Reshaping a nanobody against a Methanobrevibacter smithii DUF4367 protein

The binder covers a broad face of the DUF4367 domain-containing protein from Methanobrevibacter smithii. This surface is built mostly from strands, with adjoining loops and a helix, and mixes hydrophobic side chains with many acidic ones.

Target sequence: MINGYEQDYESIINEDSTNLYGDPIHSYTVSFNGEDGSVTISIMTRYSEPFTQEDALDAGSNNQYMTSTVENIGGKTGKLVEDRSLGHSEYSFWYVEDGVEIVIDSDSVDKIEYVISNAN

Starting nanobody, 124 residues: QVQLQESGGGLVQAGGSLRLSCTVSGRTLSTSYVGWFRQAAGKGREFVAAMNWYNDDTYHTDSVKGRFTISKDSAKNTMYLQMNSLKPEDTAVYYCAHILRISPSSGDLPISNWGQGTQVTVSS

Backbone model:
Amino acid sequence: MINGYEQDYESIINEDSTNLYGDPIHSYTVSFNGEDGSVTISIMTRYSEPFTQEDALDAGSNNQYMTSTVENIGGKTGKLVEDRSLGHSEYSFWYVEDGVEIVIDSDSVDKIEYVISNAN
Amino acid sequence: QVQLQESGGGLVQAGGSLRLSCTVSGRTLSTSYVGWFRQAAGKGREFVAAMNWYNDDTYHTDSVKGRFTISKDSAKNTMYLQMNSLKPEDTAVYYCAHILRISPSSGDLPISNWGQGTQVTVSS
């Protein structure tokens, strides 16, 4: 539950699959809608071994459309990826907590911080 | 939420070809991908290939590299999987998926939605 946002129950993905390298993972993805737009949260569990901070910190790249930096947001250290290829910024923040990889997608870093600080 | 609809599945002889289509509607992100997974009987959904919706970045699993080609027609909001030199082990239900982002290091790809699936059967 995130104050000021409504969970979009039709957006929920809760599935086992493989990643690019064939590792079995479980993915839970859900969107939350607010007055100023939406936020999407993805939670991934790797069955073979826990995710590490290094996994999250290798997200993204740096080129003319994309900047990725290590940041502390809402008390979580992770990788902030900004994509500008549509003429405006879209963000993802990748971090690991208790061996689980979490990705938060939004059009603003402030919304990502709000979600981290206020989500349960 | 992105909506996905597959088509083009069917029965084909080994060595043959088939083209799958995935029509995409709804909001996509510049970093997002549309990709293909497949599920053989009694197995989980296995990654096959993906392409970035806005540029030419692609990924293929090794078992299909050189045989399958992913492409897009942005005017028709459609992603294609051209499958050549088909083998009986390619038999599966093929699912289109909207992938929010890909991490090259971990290989992880958060999925926001799946299509309904289309059956591909390759006979000997």

Every structure and binding outcome here comes from computation, not experiment. Numbering is sequential along each chain and follows no antibody scheme. Each step makes one or more swaps in the incumbent, the best binder so far.

1. If R101H+S112T goes into the binder, is the complex more or less stable? About equally stable, by prediction, so the starting design stays. In CDR3, R101 forms a salt bridge with target D105 and a hydrogen bond to the backbone of target Y91. Histidine gives these up but keeps the contacts with target S92 and W94, while binder L100 settles against target D105. Position 112 only grazes the target either way. The salt bridge appears dispensable.

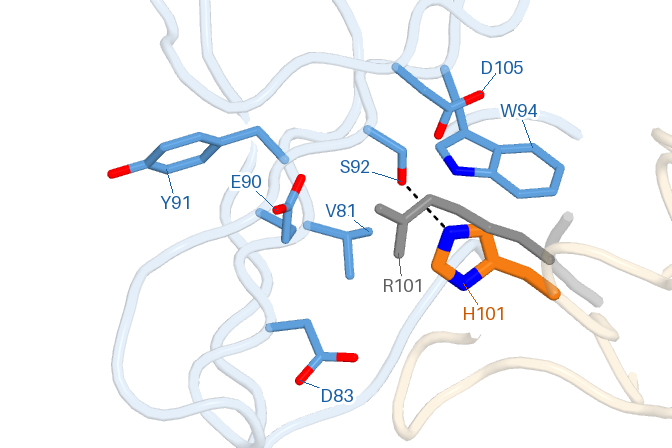
R101H is shown near target E90, Y91, S92, W94 and D105, with the old side chain gray, the new one orange and target residues blue. The close-ups each come from a single predicted structure, whose polar contacts are dashed; the text goes by what most predictions agree on, which may be fewer bonds.

2. Does binding get worse or better with L109V+S112D? Most likely neither, according to the prediction, and neither swap is kept. In CDR3, L109 rests on target N19 and L20, whereas the shorter valine finds no lasting partner. D112 stays at the fringe, and binder S105 gains a hydrogen bond to the backbone of target D55. Losses and gains may be cancelling.

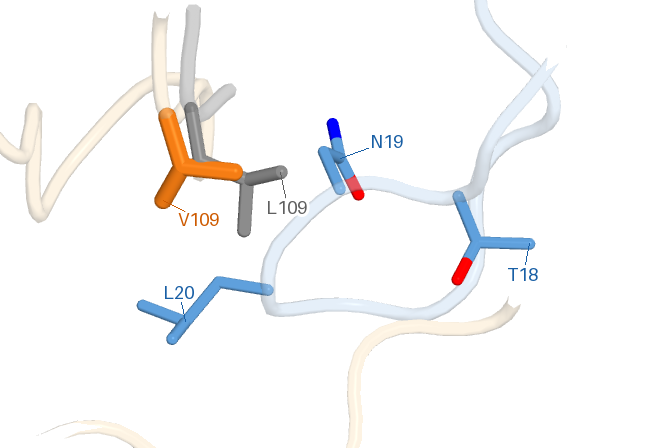
L109V is shown beside target T18, N19 and L20.

3. Is R101G+P104E a poorer binder than the incumbent? No, it is predicted to be a far better one, and both swaps carry forward. Glycine surrenders the arginine's interactions and merely brushes target W94. E104, also in CDR3, keeps the backbone hydrogen bond that proline makes to target Y21. The gains come in CDR1, which sheds some packing but now has S32 hydrogen-bonded to target D83 and S85, and Y33 against target M66. Removing a bulky side chain plausibly lets the binder seat differently, though the credit cannot be divided between the swaps.

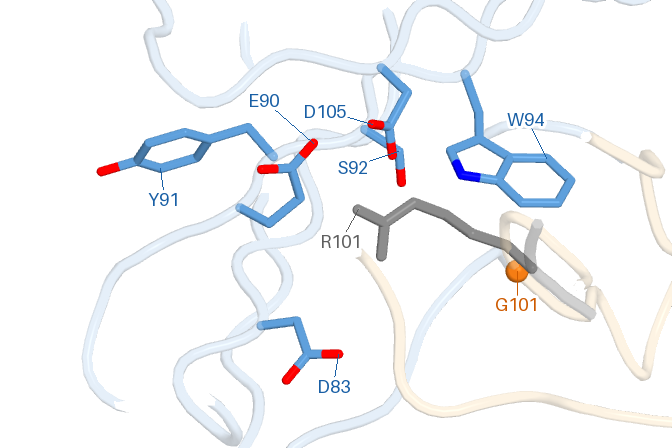
R101G is shown among target D83, E90, Y91, S92, W94 and D105.

4. How does D108R alter the interaction with the target? The predicted interaction is greatly diminished, and the incumbent stands. In CDR3, D108 hydrogen-bonds to target N19 and lies against target M44 and F51, near the like charge of target E101. Arginine turns that apparent repulsion into a salt bridge but loses the N19 bond. Binder S103 also leaves target A59 and W94, and binder S32 releases target S85. Aspartate's compact shape and hydrogen bond seem to matter more than pairing the charges.

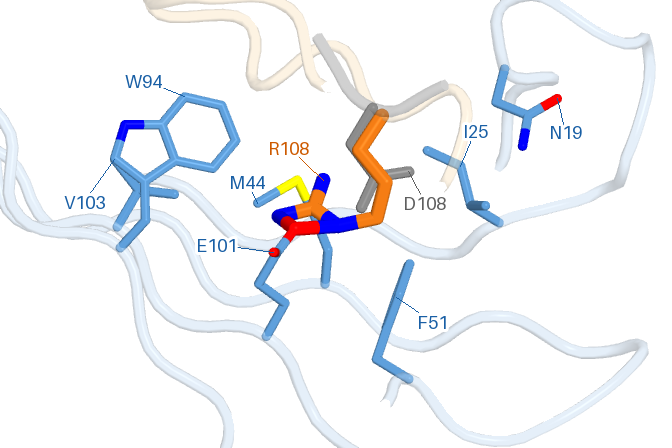
D108R is shown with target N19, M44, F51, W94 and E101.

5. Relative to the incumbent, is L29R a tighter or a looser binder? Neither; predicted affinity is about the same, so leucine stays. In CDR1, L29 only skims target L86. Arginine approaches acidic target E90 and D105 without engaging them firmly, which suggests a peripheral position.

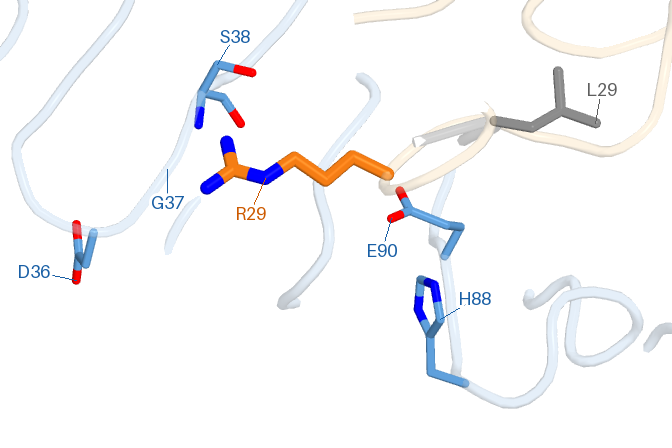
L29R is shown near target S38, H88 and E90, with the old binder overlaid on the new pose.

6. With Y33I+D108R in the binder, is the complex more or less stable? Much less stable, as modelled, and both swaps are dropped. Isoleucine loses the tyrosine's contact with target M66, and neighbouring binder S32 loses its hydrogen bonds to target D83 and S85. R108 again pairs with target E101, even reaching target W94 and the D55 backbone, but again forfeits target N19. Since D108R does badly alone, the cost of Y33I remains uncertain.

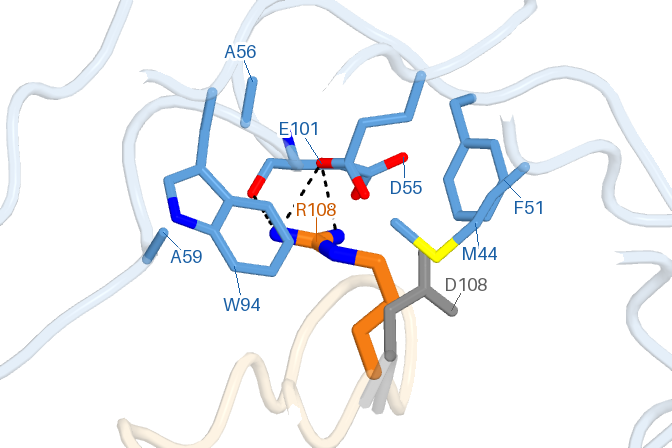
D108R is shown with target M44, F51, D55, W94 and E101.

7. Does Y54I+P110F make binding worse or better? Worse, the prediction says, so the incumbent remains. In CDR2, Y54 lies against target S85 and L86; isoleucine meets target Y65 instead, and binder S32 loses its bond to target S85. In CDR3, P110 sits on the hydrophobic patch of target M44, W94 and V103. Phenylalanine leaves M44 and spreads onto polar target T40, S42 and D105, perhaps poorer company for a large nonpolar ring. Either swap could be responsible.

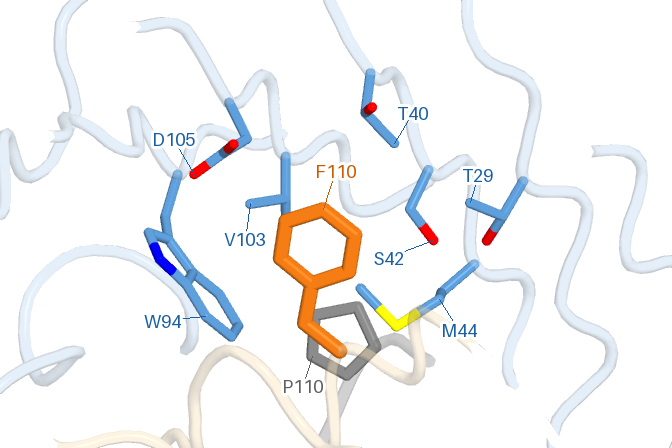
P110F is shown over target T40, S42, M44, W94, V103 and D105.

8. Is G101K+P110I a poorer binder than the incumbent? Yes, far poorer by prediction, and it is set aside. Lysine leans on target W94, while isoleucine keeps the proline's partners and adds target S42. Yet binder S32 and Y33 lose their hold on target D83, S85 and M66. That reverses the CDR1 gains of step 3, hinting that a long side chain at 101 interferes with them, although P110I may contribute.

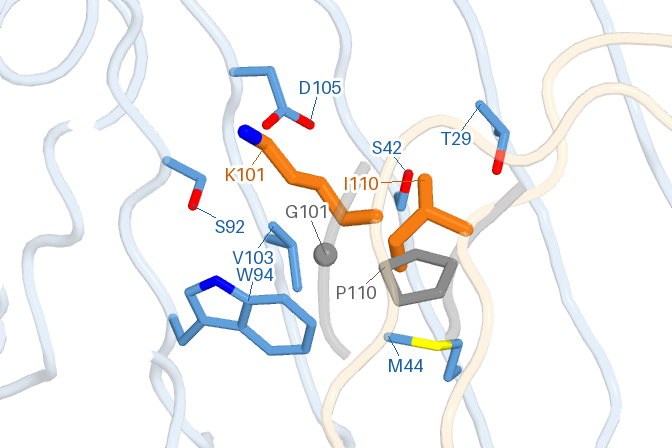
P110I and G101K are shown with target S42, M44, S92, W94 and V103.

9. What does L29S+Y54F do to the interaction? It leaves the computed interaction essentially unaltered, and the incumbent is retained. S29 remains as marginal as leucine. Phenylalanine preserves the tyrosine's packing against target S85 and L86, so the hydroxyl at binder position 54 seems unnecessary.

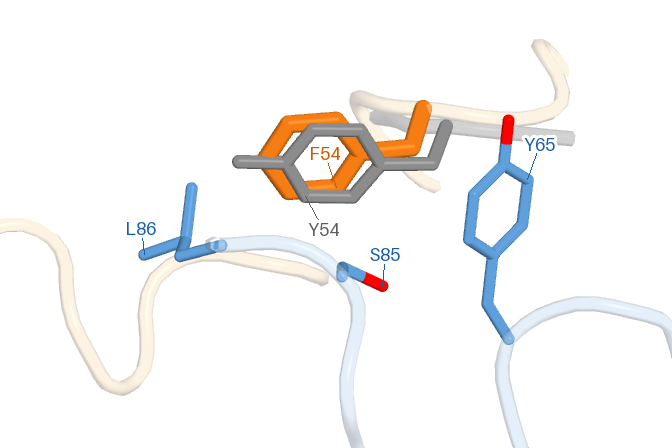
Y54F is shown beside target Y65, S85 and L86.

10. Compared with the incumbent, does S112D bind more tightly or more loosely? More tightly, by prediction, and the swap is kept. Like serine, aspartate only grazes target I13 and T29, now also skimming target S11, so its own contacts do not explain the gain. Elsewhere in CDR3, S106 gains a hydrogen bond to target E101 and P110 meets target S42, suggesting an adjustment of the loop. In step 2, L109V or the different background may mask this benefit.

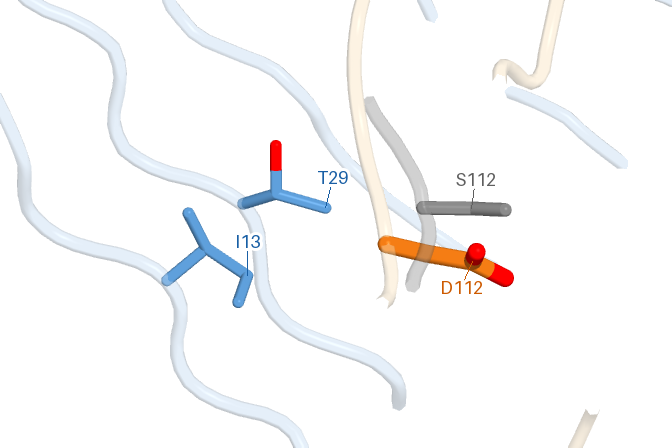
S112D is shown near target I13 and T29.

11. If the binder takes on G101P+I102T, is the complex more or less stable? The modelled complex is far less stable, and neither swap survives. Proline contacts target M66 and V81, while threonine trades the isoleucine's packing on target L20 for a backbone hydrogen bond with target G60. Despite a new salt bridge from binder R27 to target E90, binder Y33 loses target M66 and binder S32 loses target D83. A rigid proline may redirect CDR3 and displace Y33, but its effect is not isolated.

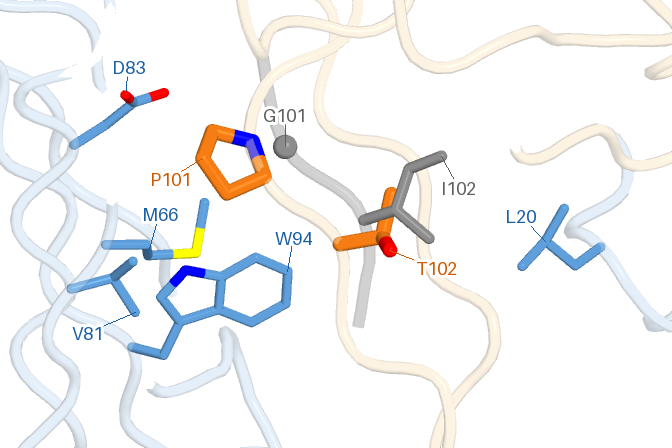
I102T and G101P are shown with target L20, M66, V81, D83 and W94.

12. Is binding worse or better with I102W+E104Y? Most likely neither, as computed, so nothing changes hands. Tryptophan rests on target L20 just as isoleucine does, and binder Y59 picks up target Y21. Position 104 bonds to target Y21 through its backbone, which may explain why glutamate and tyrosine serve about equally well.

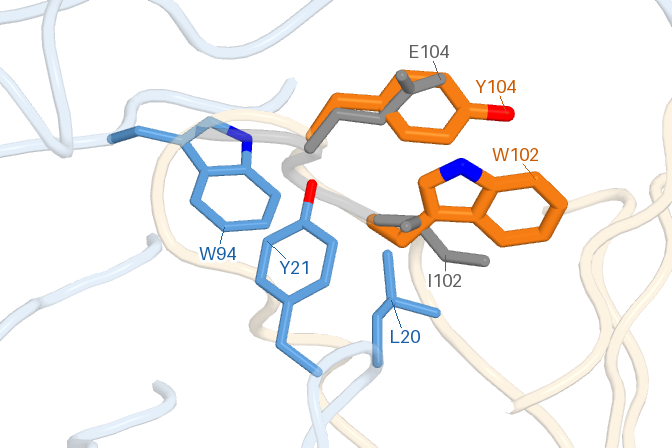
I102W and E104Y are shown near target L20, Y21 and W94.

13. Does N52D+S103N bind more poorly than the incumbent? No, it is predicted to bind better, and it becomes the incumbent. In CDR3, asparagine retains the serine's packing on target A59 and W94 and adds hydrogen bonds to target E101 and the backbone of target D55. Its longer reach and amide donor suit these acceptors, apparently outweighing packing lost by binder F37 and L100. Position 52, in CDR2, hardly meets target M66 before or after. S103N is thus the likelier contributor, though it is not tested alone.

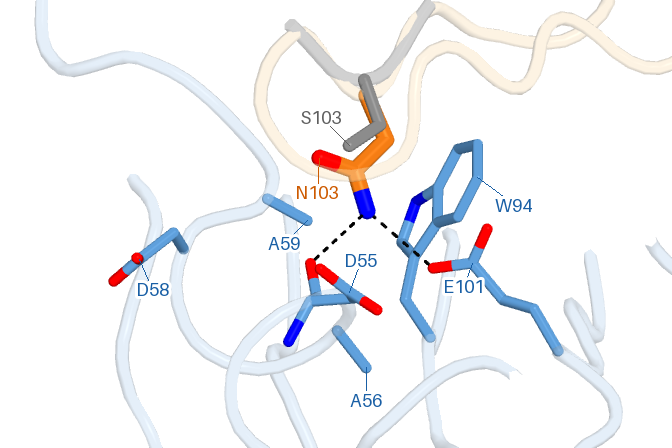
S103N is shown among target D55, A59, W94 and E101.

14. How does L29R+S105K change the interaction? The predicted interaction is about unchanged, and the swaps are left behind. R29 now forms a salt bridge with target E90 and a hydrogen bond to the backbone of target D105, to no evident net benefit. In CDR3, K105 lies against target D55 and D58 as serine does, without forming a salt bridge. Exposed charges often gain little from nearby partners because water already solvates them well.

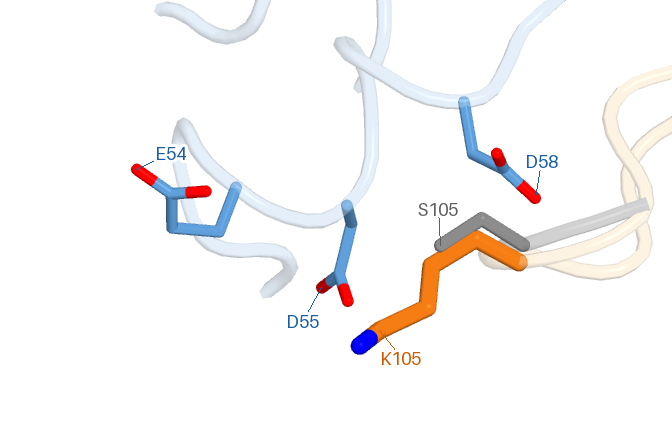
S105K is shown beside target E54, D55 and D58.

15. Relative to the incumbent, is L29P+N103L tighter or looser? Much looser, by prediction, so the incumbent holds. P29 rests against target E90. Leucine at 103 keeps the packing on target A59 and W94 and adds target D58, but its side chain cannot hydrogen-bond to target D55 or E101. Binder S106 also loses target F51 and E101. Position 29 tolerates other swaps, so the lost polar network is the likelier cause, though proline could impose its own backbone strain.

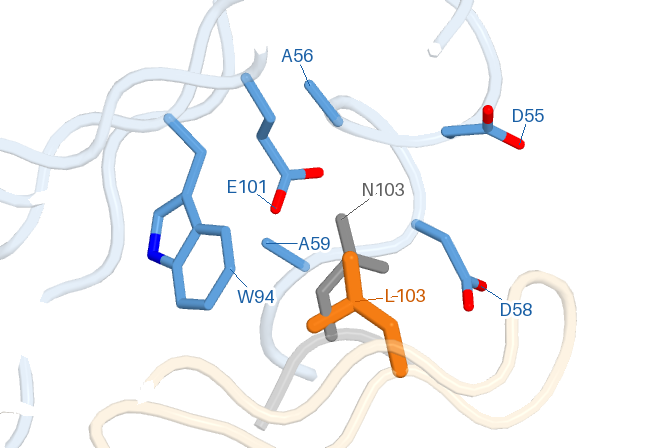
N103L is shown among target D55, D58, A59, W94 and E101.

16. If L29R alone goes into this incumbent, is the complex more or less stable? About equally stable in the model, and leucine is retained. Arginine replaces a glancing contact with target L86 by a hydrogen bond to target T40. Its partners differ in steps 5 and 14, consistent with a side chain that has no preferred site.

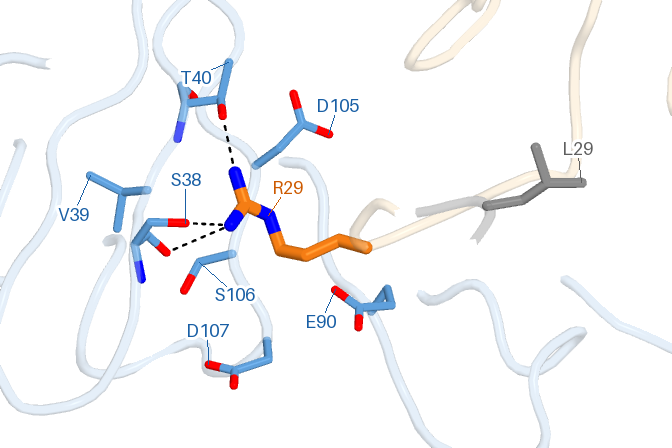
L29R is shown near target S38, T40, E90 and D105, with the old binder overlaid on the new pose.

17. Does binding get worse or better with G101L? Worse, by prediction, so glycine stays. Leucine gains hydrophobic contact with target V81 and W94, but binder Y33 loses target M66, binder N103 loses its bond to target E101, and binder S105 leaves target D55. This lone swap supports the inference that bulk at 101 costs more in the surrounding interface than it earns locally.

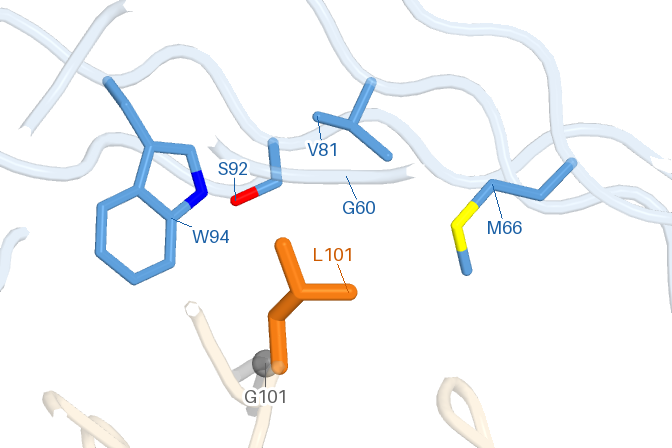
G101L is shown with target G60, M66, V81, S92 and W94.

The best design overall is N52D+R101G+S103N+P104E+S112D. It is predicted to bind far better than the start, and its interface is modelled with confidence.

Final sequence: QVQLQESGGGLVQAGGSLRLSCTVSGRTLSTSYVGWFRQAAGKGREFVAAMDWYNDDTYHTDSVKGRFTISKDSAKNTMYLQMNSLKPEDTAVYYCAHILGINESSGDLPIDNWGQGTQVTVSS

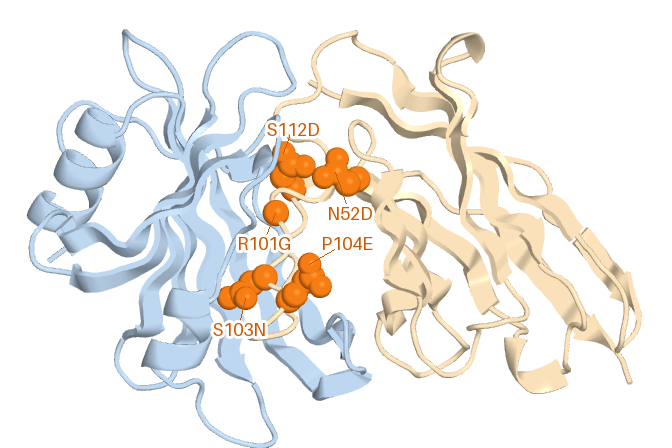
The whole final complex is shown with the target pale blue, the binder pale orange and side chains that differ from the start as orange spheres.

The predictions favor a binder whose CDR3 carries most of the interface. The backbone at binder positions 104, 106 and 107 hydrogen-bonds along target N19 to Y21, framework R45 and F47 extend this to target T18, and binder L109 packs alongside. Around target W94, the favored binder side chains are compact: glycine at 101, a hydrogen-bonding asparagine at 103, aspartate at 108 and proline at 110. Aspartate at 112 helps, apparently indirectly. In the other loops, the better designs hold S32 on target D83 and S85, Y33 on target M66, and an aromatic ring at 54 on target L86. Single swaps support the preferences at 101, 108 and 112; the others rest on paired swaps or contacts alone.

The predictions disfavor arginine at binder position 108 and bulk at 101, and less certainly proline at 101, leucine at 103 and larger residues at 110. Added positive charge at 29 or 105 brings no predicted gain, despite the acidic surface. A new local contact seems worthwhile here only if CDR1 and CDR3 both stay seated.